Scientist: The target is an ABM domain-containing protein from Myxococcota: MANMVIAVYRPREGHEARLLEVVREHVPALRRLGLATARPPVVLRAKDGSLLEIFEWVSAEAVEKAHHHPEVQKLWARFEEVCEWTPLGALEEAKVPFSHFDLVEF

The starting nanobody, numbered sequentially along its chain, is: QVQLQESGGGLVQAGGSLRLSCVASGRISSSLAMVWFRQAPGKERKFVAAIRSRYTRYAESVKGRFTISRDNAKNTVHLQMNSLKPEDTAVYYCHSFVPFYPDDYWGKGTQVTVSS

Colleague: All structures and rankings here are computed predictions, with no experiment behind them.

Scientist: What do R52Q and S53R do in the binder's CDR2?

Colleague: The design ranks better, so both carry forward. The salt bridge to target Glu80 passes from Arg52 to Arg53, while Gln52 hydrogen-bonds to the backbone of target Cys83. Adding a bond while preserving the charge pair probably helps.

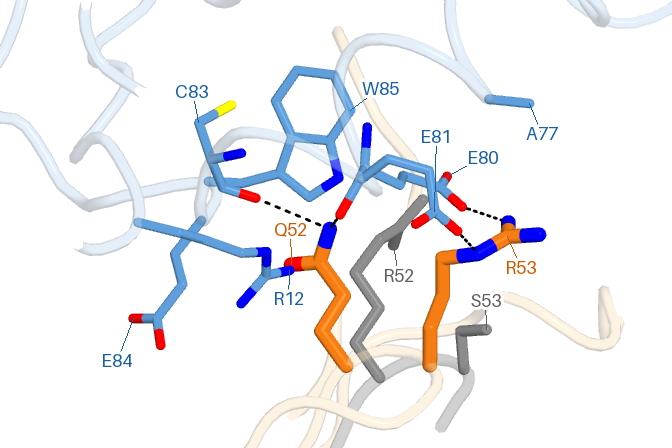
R52Q and S53R near target Glu80 and Cys83, with old side chains gray, new ones orange and target residues blue. Only one of the repeated predictions is pictured each time, with dashes for its possible hydrogen bonds; the discussion ignores those that don't recur across predictions.

Scientist: Building on that, how about S31K, Q52W and F97W?

Colleague: That ranks worse. Lys31 loses serine's hydrogen bond to target Glu80, and Trp52 trades the backbone bond for packing against target Glu80 and Trp85. Trp97 only grazes that tryptophan, where Phe97 rests against it.

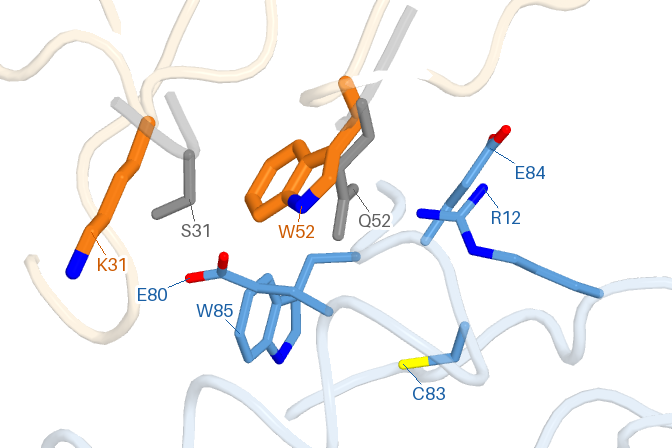
Q52W and S31K near target Glu80, Cys83 and Trp85.

Scientist: And R53I with Y101E?

Colleague: This pair ranks worse than the best design so far. Ile53 still contacts target Glu80 but cannot form the salt bridge, and binder Gln52 and Tyr55 lose hydrogen bonds. In CDR3, Glu101 gives up tyrosine's contact with target Glu64, whose like charge may repel it.

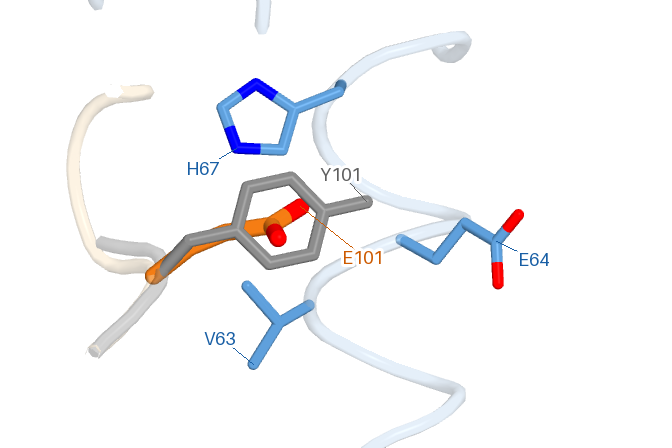
Y101E beside target Val63, Glu64 and His67.

Scientist: What about A33V and Y101L?

Colleague: They also rank worse. Neither alanine nor valine at binder position 33 makes lasting contact. Leu101 keeps target Val63 and His67 but misses Glu64, and binder Pro99 stops packing against that histidine. Tyrosine's broad ring may cover this helix better.

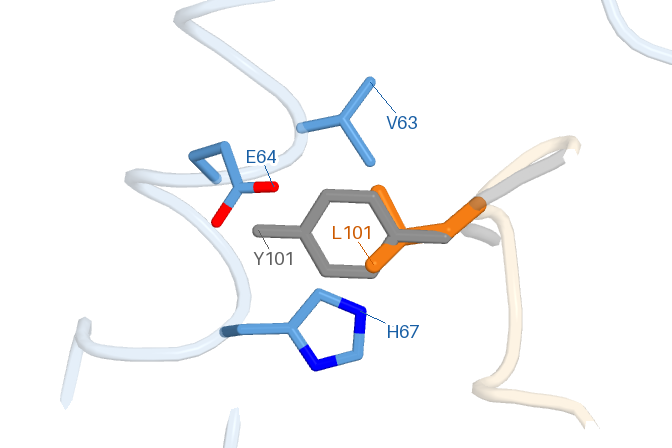
Y101L beside target Val63, Glu64 and His67.

Scientist: How does the step with S31Y and F100R go?

Colleague: It ranks far worse, and the binder cannot be placed reliably. Beforehand, Ser31 bonds to target Glu80, and Phe100 fills a largely aromatic target pocket including Tyr9, Phe55, Trp57, Trp76 and Trp85. Burying a charge there is probably costly, though neither substitution is tested alone.

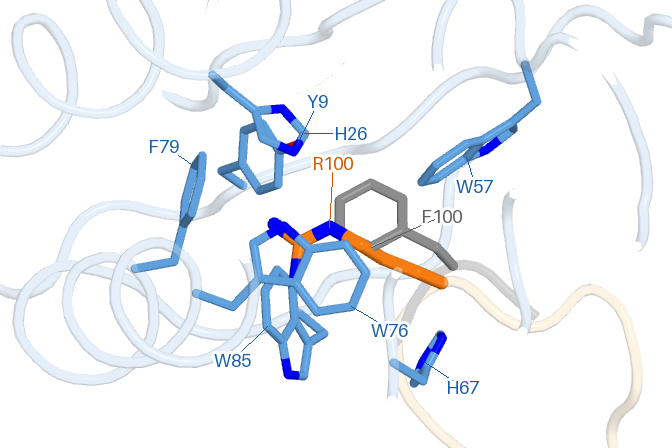
F100R among target Tyr9, Trp57, Trp76 and Trp85.

Scientist: What happens with R27T, F97S and F100I?

Colleague: The result ranks far worse, again without a dependable pose. Binder Arg27 has no steady contact to lose, but Phe97's ring lies against target Trp85 and Phe100's fills the pocket. Removing those rings is the likelier cause.

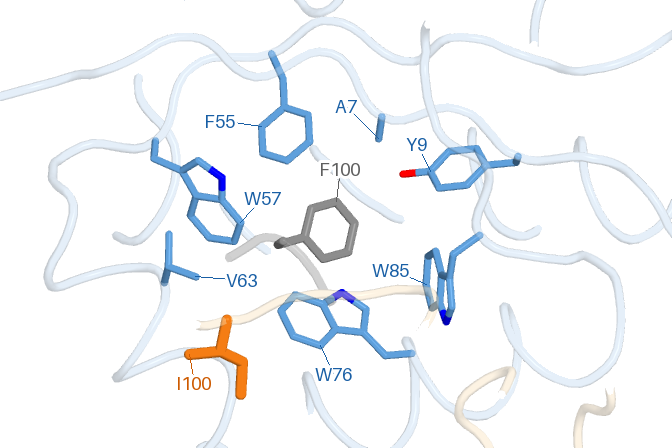
F100I, overlaid on the earlier pose, near target Phe55, Trp57 and Trp76.

Scientist: And R57Y together with Y101T?

Colleague: Far worse, leaving the binder's placement uncertain. Tyrosine cannot replace Arg57's salt bridge to target Glu84, although it removes a like charge near target Arg10. Threonine offers less surface than Tyr101 to the target helix around Val63. Either loss could matter.

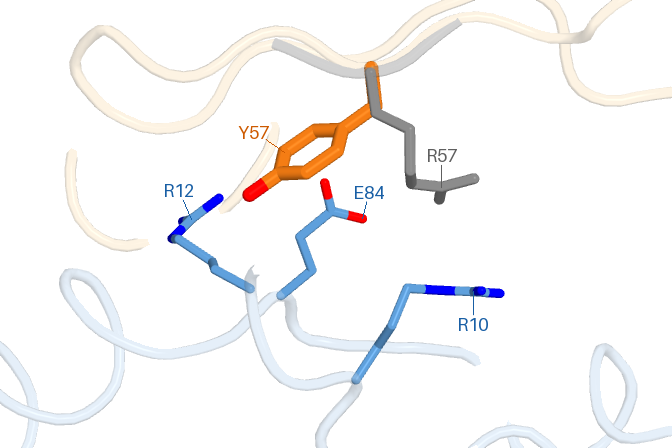
R57Y, overlaid on the earlier pose, near target Arg10 and Glu84.

Scientist: Where do S31A, R54S and F97H land?

Colleague: They rank worse. Ala31 exchanges a hydrogen bond to target Glu80 for contact with target Trp85, which His97 scarcely reaches. Ser54 loses arginine's salt bridge to target Glu81, so the binder seems less suited to this acidic patch.

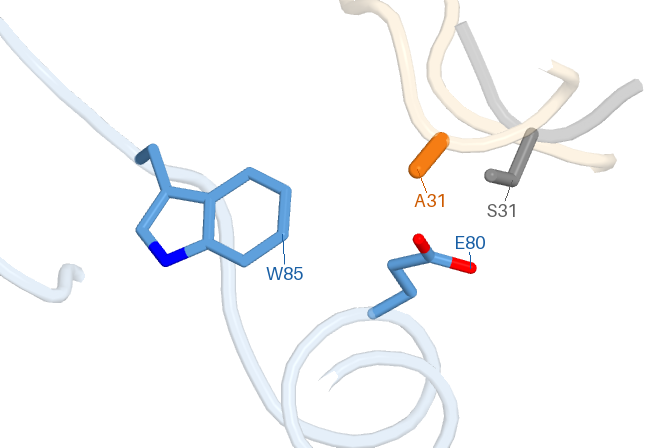
S31A near target Glu80 and Trp85.

Scientist: What comes of R57N, F97M and P99S?

Colleague: That combination ranks far worse and yields no trustworthy pose. It removes the charge pairing with target Glu84, the ring against target Trp85, and a proline that contacts target His67 and may stiffen CDR3. Their effects cannot be separated.

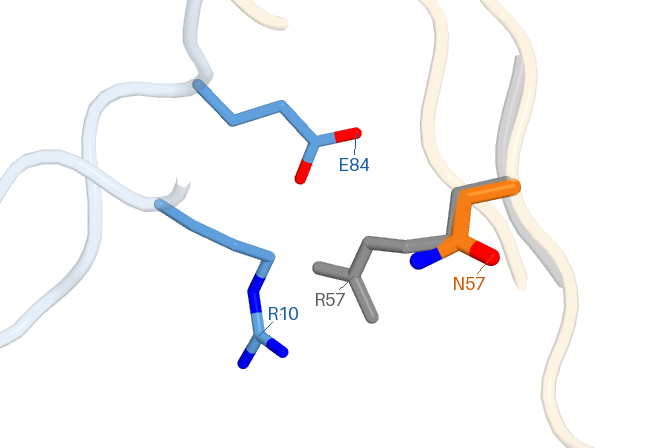
R57N, overlaid on the earlier pose, near target Arg10 and Glu84.

Scientist: How about S29D, A33I and F100Y?

Colleague: These rank far better, giving a new best design so far. Tyr100 stays in phenylalanine's pocket and adds hydrogen bonds to target Tyr9 and Trp85. In CDR1, two previously uninvolved positions reach the target: Ile33 meets its Trp85, and Asp29 brushes its His67. Binder Phe97 shifts from target Trp85 to Pro87. Satisfying the pocket's polar groups plausibly helps, but the gain belongs to the trio.

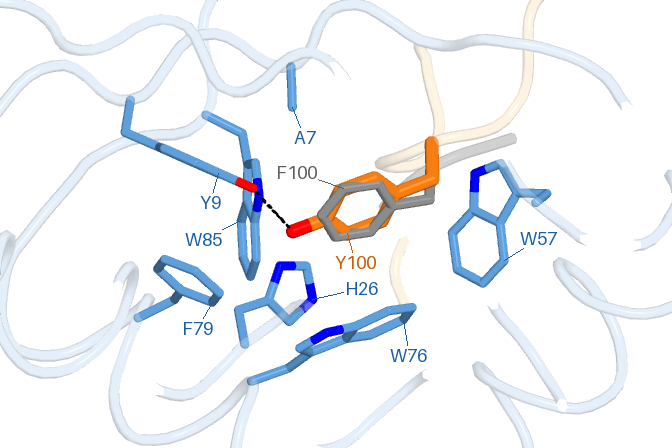
F100Y among target Tyr9, His26, Trp76 and Trp85.

Scientist: From that design, what do I33L and Y100H do?

Colleague: They rank far worse. Leu33 retains target Trp85 and adds Glu84, but His100 loses both of tyrosine's hydrogen bonds and its packing with target Ala7, His26 and Trp85. The smaller, more polar ring probably underfills the pocket.

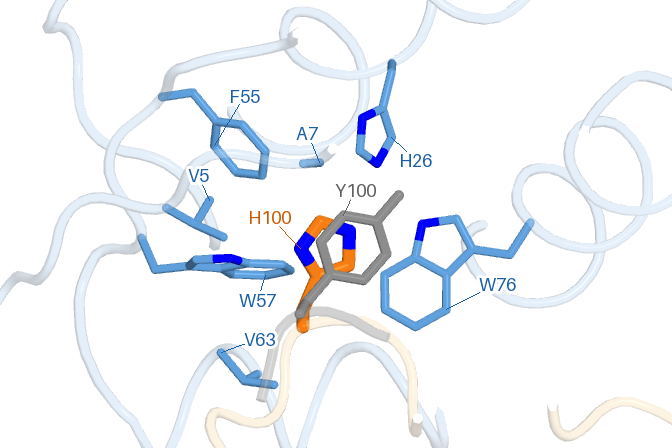
Y100H among target Phe55, Trp57 and Trp76.

Scientist: And Y55I with Y100A?

Colleague: This step ranks far worse too. Ala100 touches only target Trp76, presumably leaving a cavity. Ile55 stays against target Arg12 but loses tyrosine's packing and hydrogen bond with target Glu81.

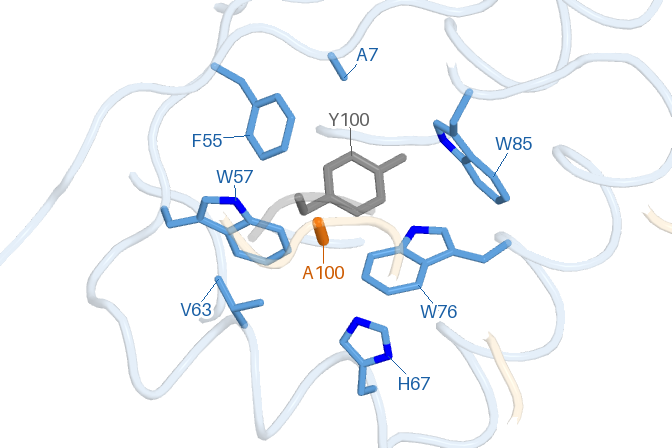
Y100A among target Phe55, Trp57, Trp76 and Trp85.

Scientist: What about V98Q and Y100W?

Colleague: The pair ranks worse. Trp100 contacts the pocket broadly but lacks tyrosine's hydrogen bonds, suggesting that bulk cannot replace them. Gln98 loses valine's faint contact with target His67, and binder Gln52 comes away from target Glu84.

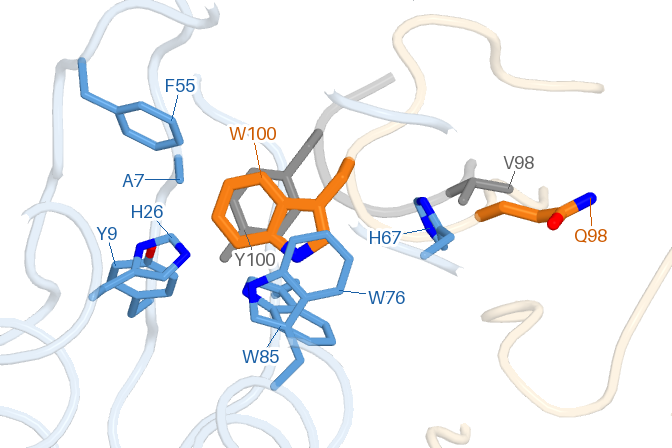
Y100W and V98Q near target Tyr9, His67 and Trp85.

Scientist: How do F97W and P99I fare?

Colleague: Far worse. Ile99 preserves proline's backbone hydrogen bond to target His67 and its packing, but Trp97 loses target Pro87. Target Trp85 also loses its contact with binder Ile33 and its bond to binder Tyr100. New CDR1 bonds to target His67 apparently do not compensate.

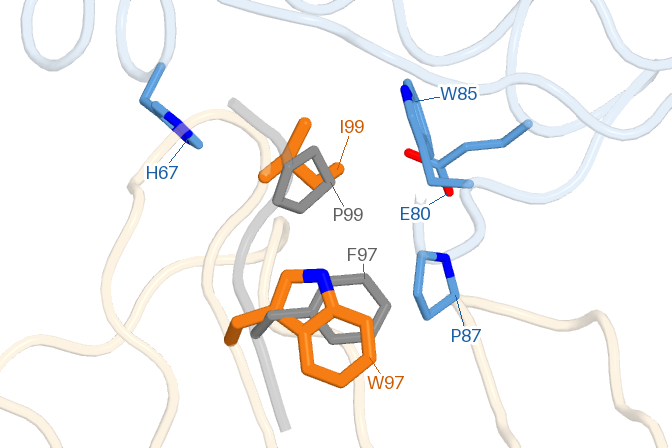
P99I and F97W near target His67, Trp85 and Pro87.

Scientist: What follows from I33V and Y55R?

Colleague: The design ranks far worse. The shorter Val33 no longer reaches target Trp85. Arg55 swaps a hydrogen bond with target Glu81 for one to the neighbouring Glu80 backbone, and brings a possibly repulsive charge beside target Arg12. Binder Gln52 and Phe97 lose contacts too.

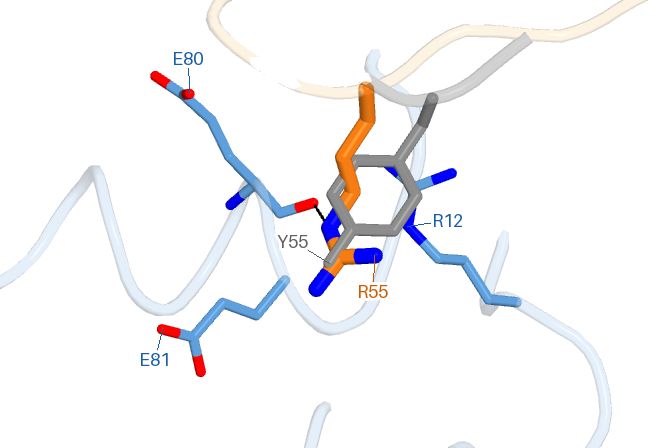
Y55R near target Arg12, Glu80 and Glu81.

Scientist: And Y55N with V98M?

Colleague: Those rank worse. Asn55 also trades target Glu81 for the Glu80 backbone, though without adding charge. Met98, like valine, only skims target His67. Binder Gln52 loses its bond to the backbone of target Trp85, and binder Phe97 leaves target Pro87, which may contribute.

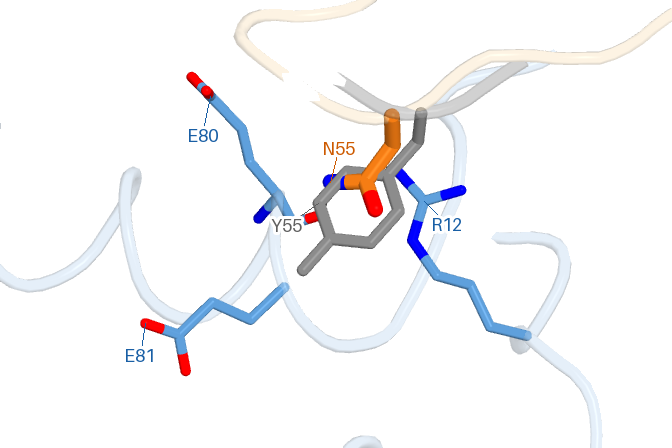
Y55N near target Arg12, Glu80 and Glu81.

Scientist: What do S31Y and R53N do?

Colleague: They rank better, and both are kept. Ser31 hardly reaches target His67 in this background, whereas Tyr31 lies against target His67, Gln73, Trp76 and Trp85. Asn53 gives up the salt bridge to target Glu80 but keeps the packing and hydrogen-bonds to target Glu81. The added contacts may outweigh the lost charge pair. This also points toward F100R as the trouble in the earlier S31Y step, although the backgrounds differ.

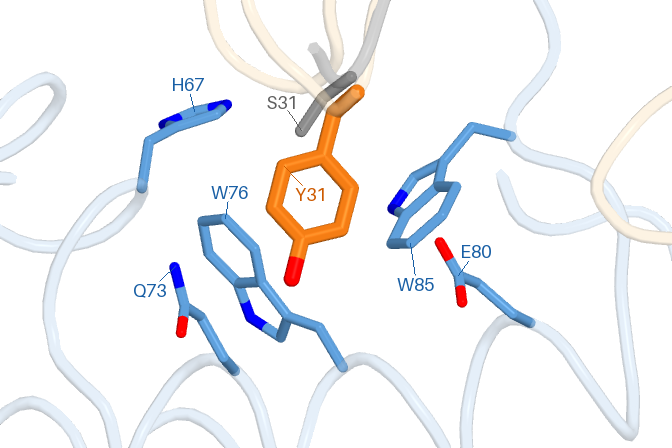
S31Y near target His67, Gln73, Trp76 and Trp85.

Scientist: Which design is best overall?

Colleague: That one, carrying S29D, S31Y, A33I, R52Q, S53N and F100Y. It ranks far better than the start, with a confidently predicted interface: QVQLQESGGGLVQAGGSLRLSCVASGRIDSYLIMVWFRQAPGKERKFVAAIQNRYTRYAESVKGRFTISRDNAKNTVHLQMNSLKPEDTAVYYCHSFVPYYPDDYWGKGTQVTVSS

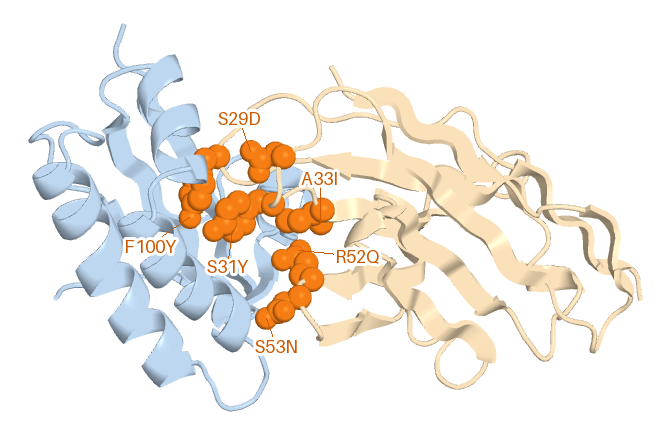
The final complex, with the target pale blue, the binder pale orange and side chains that differ from the start as orange spheres.

Scientist: So what does this target want from a binder?

Colleague: The predictions favor tyrosine at binder position 100, filling the aromatic pocket and hydrogen-bonding to target Tyr9 and Trp85. Around that tryptophan they favor packing from binder Tyr31, Ile33 and Pro99. Binder Phe97 covers target Pro87, and binder Tyr101 covers target Val63 and His67.

In CDR2, they favor polar partners. Binder Gln52 bonds to the target backbone, binder Asn53, Arg54 and Tyr55 engage target Glu81, and binder Arg57 pairs with target Glu84.

They disfavor charged, smaller or bulkier replacements for Tyr100, tryptophan at binder position 97, positive charge beside target Arg12, and losing the rings at binder positions 55 and 101. Because every step combines substitutions, each single-position preference remains an inference.